The target is the extracellular endo-alpha-(1->5)-L-arabinanase C-terminal domain-containing protein from Catalinimonas alkaloidigena.

Target sequence: MHMRTLPYLFLMMVFAATALQAQSATIPASFAGTWNGTYQGDGAGSFVLTLADDGSSVRVKQNDGNFYTVPLTVSFERDALTAEGVIPGSASQVSLEGTLSDDGLSGHWSTQDSSGSAAQGTWVAQPTP

Starting binder sequence: SLSGKEKIMLQYLIDLPNNLFPGGPKQFLKEVKKDEEVRAFYEKFKKKYPKVAKEFERQVRNQ

All structures and outcomes here are computed rather than measured, so every statement about binding is a prediction.

What does Lys5→Glu + Tyr12→Met + Asp15→Asn do to the starting binder? It is predicted to destabilize the complex greatly, leaving no reliable pose. Lys5 touched the target's Ala22 and Asp54, Tyr12 lay against its Pro71 and Pro88, and Asp15 formed a salt bridge with its Arg59. Losing that charge pair and the aromatic ring could both matter, but their effects cannot be separated.

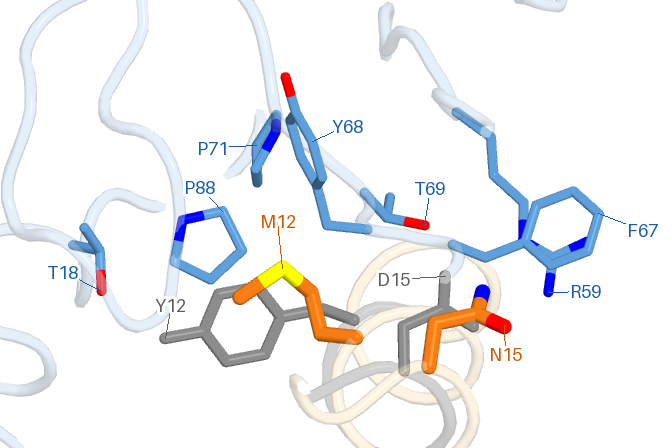
Tyr12→Met and Asp15→Asn are laid onto the earlier pose near target Arg59, Pro71 and Pro88, with old side chains gray, new ones orange and target residues blue. The close-ups each come from a single predicted structure, whose polar contacts are dashed; only those that persist from model to model count as bonds in the text.

How does Phe41→Ala fare? It ranks far lower, with no dependable placement. Phe41, in the binder's third helix, rested on the target's Leu11 and Phe15, and alanine is probably too small to cover that greasy surface.

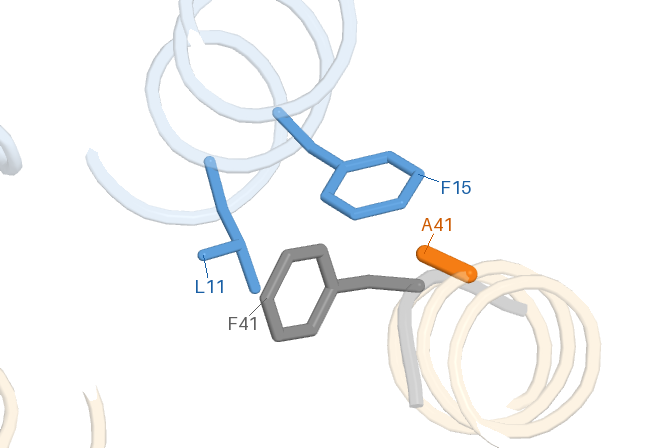
Phe41→Ala is laid onto the earlier pose beside target Leu11 and Phe15.

What comes of Ile8→Glu + Leu20→Tyr + Glu37→Asp? The variant is predicted to be very harmful, and its position is uncertain. Ile8 nestled against the target's Gly55, Ser56, Ser57 and Pro71, where burying a charge could be costly. The other changes may contribute: binder Leu20 grazed target Leu11 and Gly89, and Glu37 leaned on target Tyr8.

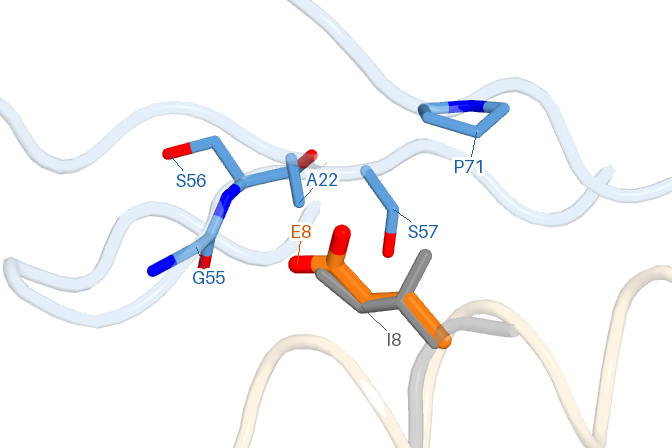
Ile8→Glu is laid onto the earlier pose near target Gly55, Ser56, Ser57 and Pro71.

Does Ser1→Met, at the binder's tip, matter? It ranks far lower and yields no trustworthy pose. Ser1 had no lasting contact with the target, so the contacts do not explain this.

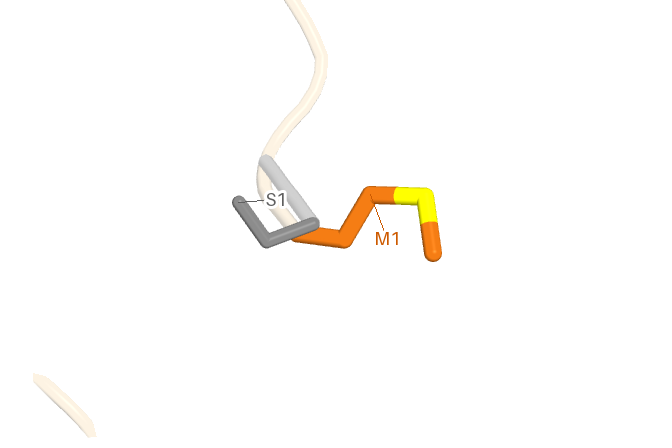
Ser1→Met is shown with no target residue close enough to draw.

What about Phe41→Ile? It is predicted to be strongly destabilizing, with no clear binding mode. Isoleucine is hydrophobic, yet it fails to replace the ring against the target's Leu11 and Phe15. Together with the alanine result, this suggests that size and shape count here.

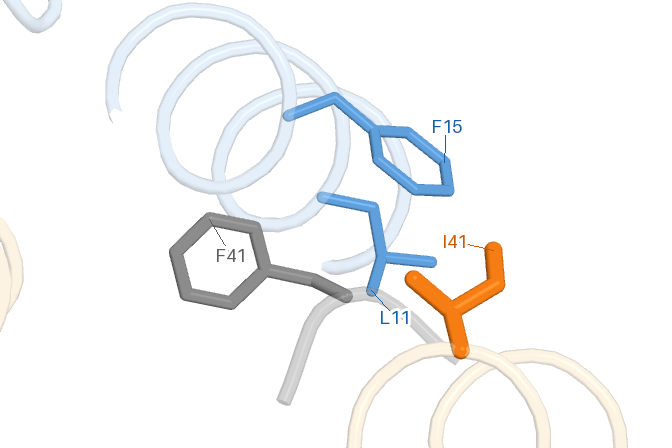
Phe41→Ile is shown near target Leu11 and Phe15.

How does Phe45→Leu compare with the working design? It ranks much lower and cannot be placed reliably. Phe45, a helical turn beyond Phe41, also met the target's Phe15, and leucine may offer too little surface to replace that contact between rings.

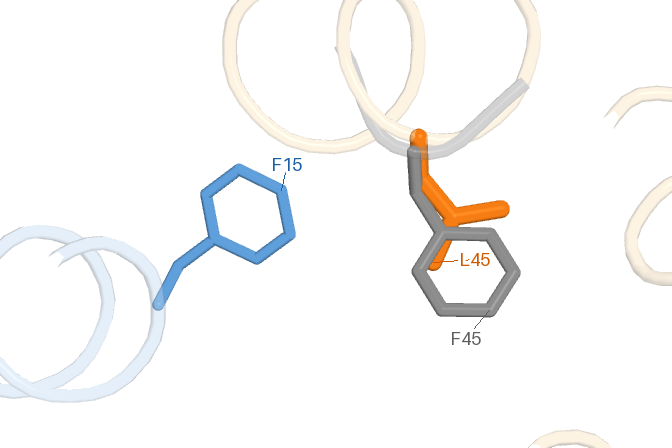
Phe45→Leu is laid onto the earlier pose beside target Phe15.

What is the effect of Lys5→Ala + Ile8→Leu + Lys48→Asn? The set is predicted to be highly harmful, and no firm pose emerges. Alanine shortens the side chain beside the target's Ala22, leucine moves the branch point beside its Gly55 to Ser57, and Lys48 only brushed its Ala19. No single change can be blamed.

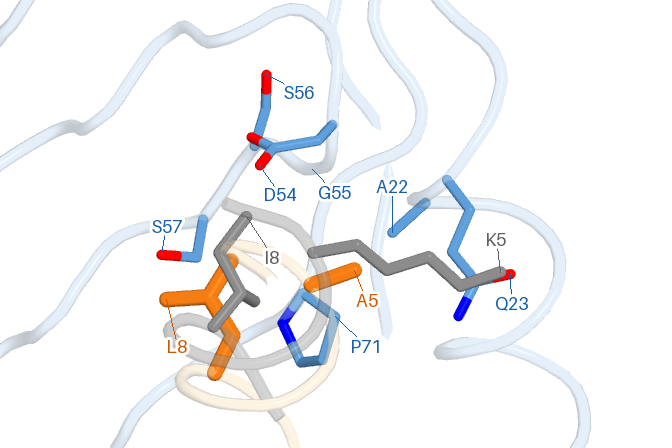
Ile8→Leu and Lys5→Ala are shown near target Ala22, Asp54, Ser56 and Pro71.

Where does Phe45→Asn land? It ranks far below the working design, without a convincing pose. A small polar amide is a poor partner for the target's Phe15. Since leucine also fared badly, the common cause may be loss of the ring.

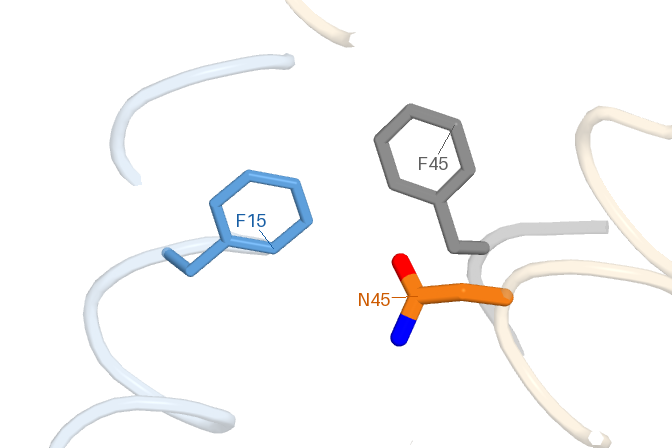
Phe45→Asn is shown beside target Phe15.

What happens with Glu37→Lys + Val52→Ala + Gln63→Leu? The variant is predicted to stabilize the complex and becomes the working design. Lys37 rests on the target's Tyr8 as glutamate did, while positions 52 and 63 stay out of steady contact. Binder Leu20 gains a contact with target Pro7, and binder Asn18 stops packing against target Asn66. These small shifts do not reveal which change helps.

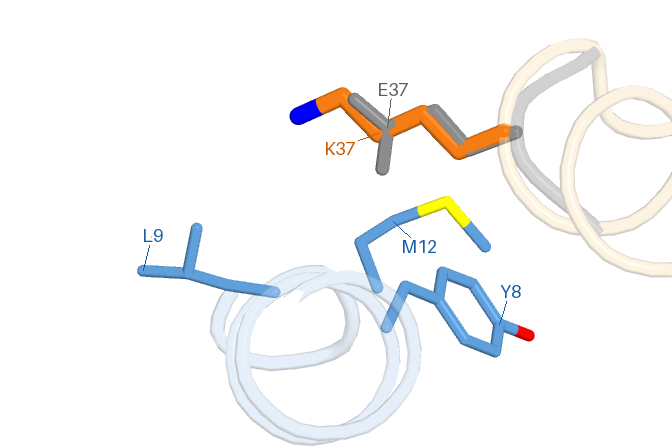
Glu37→Lys is shown near target Tyr8, Leu9 and Met12.

How does Pro17→Ser turn out? It ranks far lower, and the pose becomes uncertain. Pro17, in the binder's first helix, had no steady hold on the target. Proline restricts the backbone, so an effect on helix shape is possible, but the contacts give no explanation.

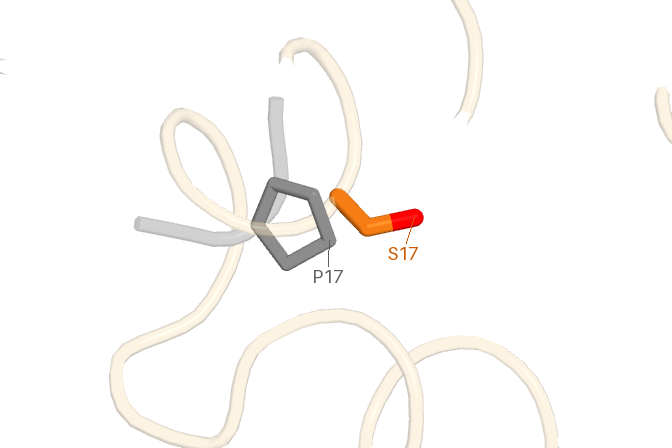
Pro17→Ser is shown with no target residue within drawing range.

What does Ala40→Ser do? It is predicted to be helpful and joins the working design. Neither residue makes steady contact with the target from this spot in the third helix, so the contacts leave the gain unexplained.

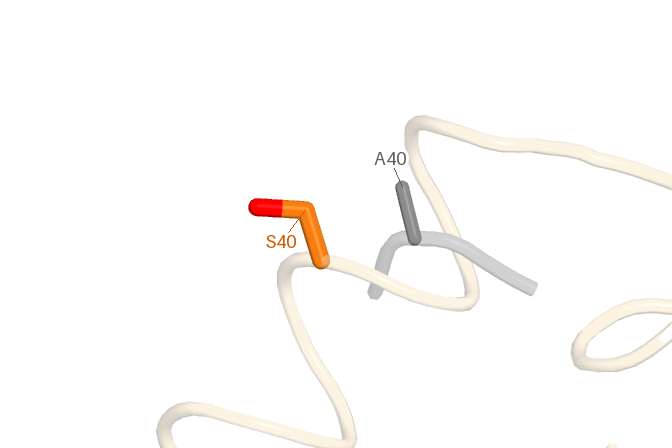
Ala40→Ser is shown with no target residue near enough to include.

What follows from Leu16→Ile? It is predicted to destabilize the complex severely, with no reliable placement. Leu16 sat against the target's Pro88. Isoleucine is the same size but branches closer to the backbone, which may spoil that fit or strain the helix.

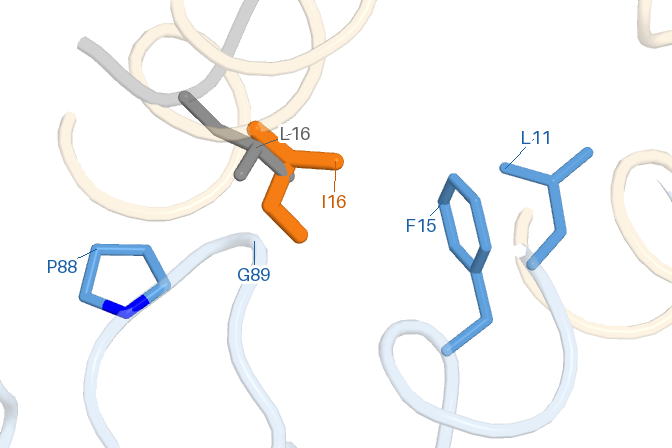
Leu16→Ile is shown near target Leu11, Phe15, Pro88 and Gly89.

How does Ile8→Leu + Phe45→Met + Lys48→Asp perform? It ranks much lower and finds no dependable pose. In the working design, Lys48 now hydrogen-bonds to the target's Gln21 and Leu20 backbone, which a short, acidic aspartate is unlikely to reproduce. Ile8 retains its site at target Gly55 to Ser57, while Phe45 only skims target Leu20. Any of the changes could contribute.

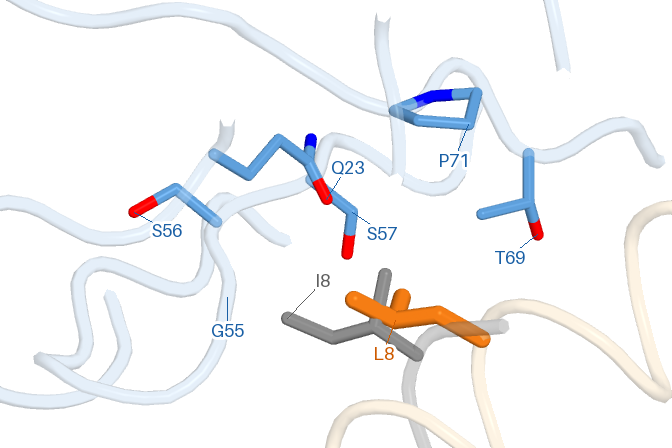
Ile8→Leu is shown near target Gly55, Ser56, Ser57 and Pro71.

What about Pro17→Ser + Glu43→Lys + Lys44→Glu? This variant ranks higher, and all three changes are carried forward. Glu44 settles against the target's Leu20, which lysine barely reached, while positions 17 and 43 make no steady contact. Binder Lys48 trades its hydrogen bond to the target's Leu20 backbone for one to the Ala17 backbone. Binder Tyr49 gains a bond to the target's Ala22 backbone, and binder Asn18 loses its bond to target Asn66. Pro17→Ser was predicted to be very harmful alone, so its effect apparently depends on the surrounding sequence.

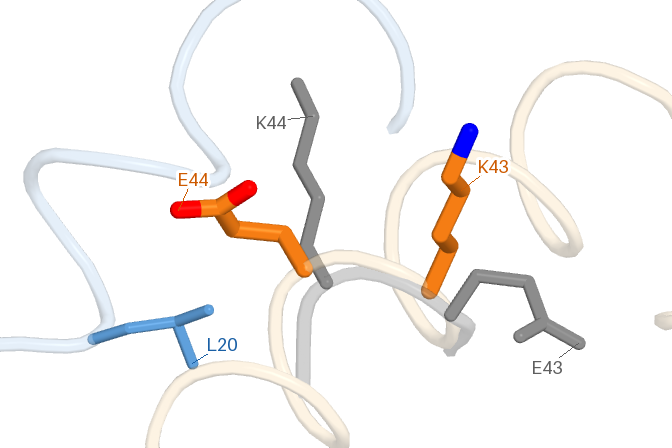
Lys44→Glu and Glu43→Lys are shown with target Leu20.

What results from Gln11→Asn + Phe41→Tyr + Glu44→Gln? The combination is predicted to be very harmful. Phe41 had come to lie on the target's Met12 and Leu20, but tyrosine meets its Phe15 instead, and Gln44 lets go of its Leu20. Asn11 keeps target Arg59 and adds Thr69, while binder Lys5 and Met9 lose target Ser24 and Pro71, respectively. Weaker coverage of target Leu20 is one plausible cause.

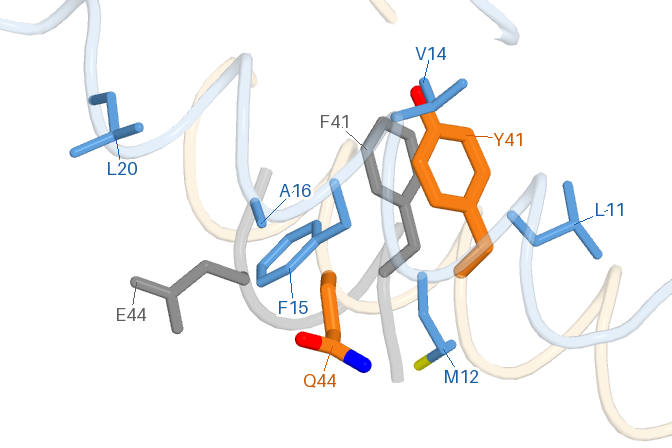
Phe41→Tyr and Glu44→Gln are shown near target Met12, Phe15 and Leu20.

How does Gln11→His + Leu16→Phe + Phe21→Tyr compare? It ranks far lower, and the binder shifts position. His11 touches the target's Thr69 in place of Arg59, Phe16 spreads beyond its Pro88 to Met13, Ala16 and Gly89, and Tyr21 grazes its Arg4. Binder Lys5 loses its packing against target Ala22 and Ser24, though it gains a bond to the Ala22 backbone. The bulkier ring at position 16 may displace the helix, but it is not tested alone.

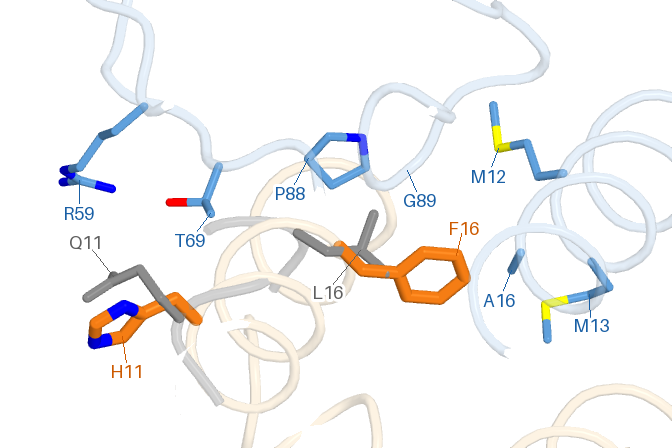
Leu16→Phe and Gln11→His are shown near target Met13, Arg59, Thr69 and Pro88.

What does Lys5→Val + Asp15→Glu + Tyr49→Ser bring? It is predicted to be strongly destabilizing, leaving the pose unresolved. Valine cannot make Lys5's side-chain hydrogen bond to the target's Ser24, and serine probably cannot reach the target's Leu20 and Ala22 as Tyr49 did. Glutamate keeps the charge facing target Arg59, but its extra length may disturb the geometry.

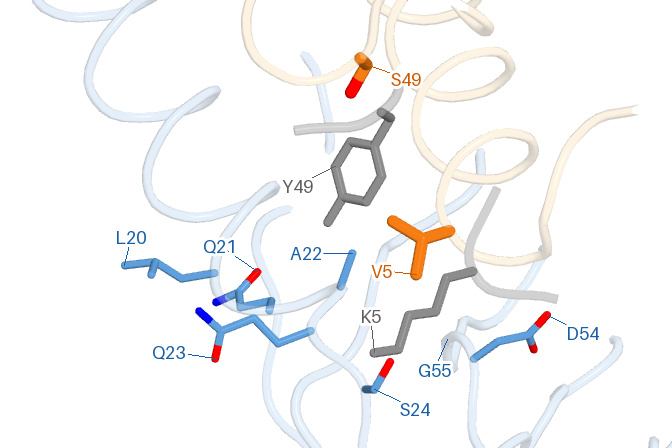
Lys5→Val and Tyr49→Ser are shown near target Leu20, Ala22, Ser24 and Asp54.

How does Ile8→Val + Asp15→Pro + Leu16→Arg fare? It ranks far lower, with no credible placement. Valine offers less bulk beside the target's Pro71, proline removes the salt bridge to its Arg59 and may bend the helix, and arginine brings a charge to its nonpolar Pro88. Each is a plausible cost.

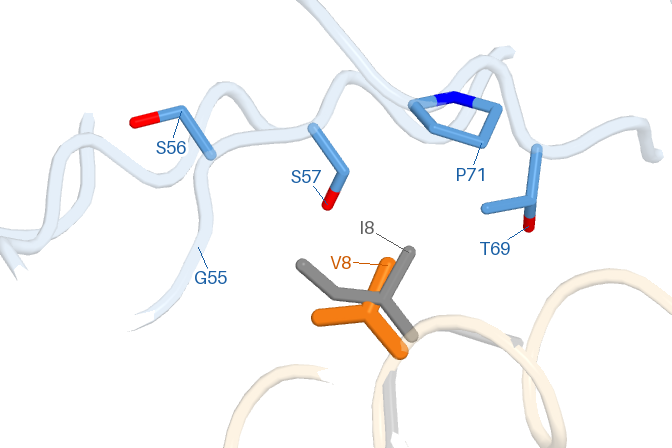
Ile8→Val is laid onto the earlier pose near target Gly55, Ser56, Ser57 and Pro71.

The best design overall carries Pro17→Ser + Glu37→Lys + Ala40→Ser + Glu43→Lys + Lys44→Glu + Val52→Ala + Gln63→Leu. It ranks far higher than the start, and its interface is predicted with confidence.

Final binder sequence: SLSGKEKIMLQYLIDLSNNLFPGGPKQFLKEVKKDEKVRSFYKEFKKKYPKAAKEFERQVRNL

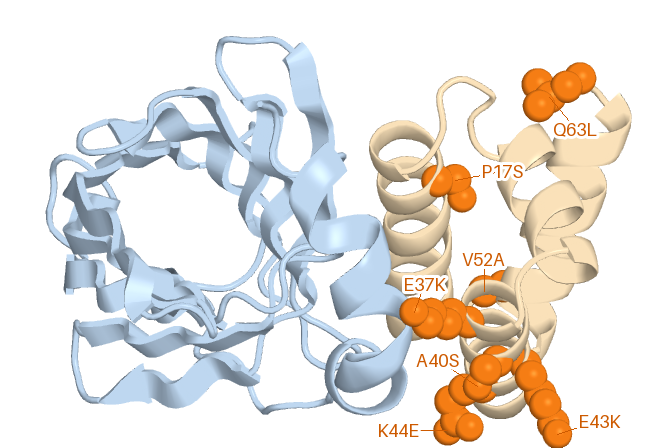
The final complex shows the target in pale blue and the binder in pale orange, with side chains that differ from the start as orange spheres.

On the binder's first helix, the predictions favor a long, hydrogen-bonding Lys5 at the target's Ala22 to Ser24, a compact hydrophobic Ile8 at its Gly55 to Ser57 and Pro71, and an aromatic Tyr12 over its Pro71 and Pro88. They also favor a short, acidic Asp15 facing target Arg59 and Thr69, and Leu16 against target Pro88. Of these, only Leu16 is tested alone.

On and just after the third helix, the predictions favor phenylalanine at positions 41 and 45, where every smaller side chain tried alone ranks far lower. In the final model, these rings join Glu44, Lys48 and Tyr49 around the target's Leu20. Phe41, Lys37 and Val38 cover its Met12, and Lys48 and Tyr49 donate hydrogen bonds to its backbone.

The predictions argue against shrinking those rings, changing the branching at position 16, or placing charges on the hydrophobic contacts of the first helix. The changes they favor lie at the rim of the interface or outside it, although Ser1→Met shows that even a distant position can be costly in the model.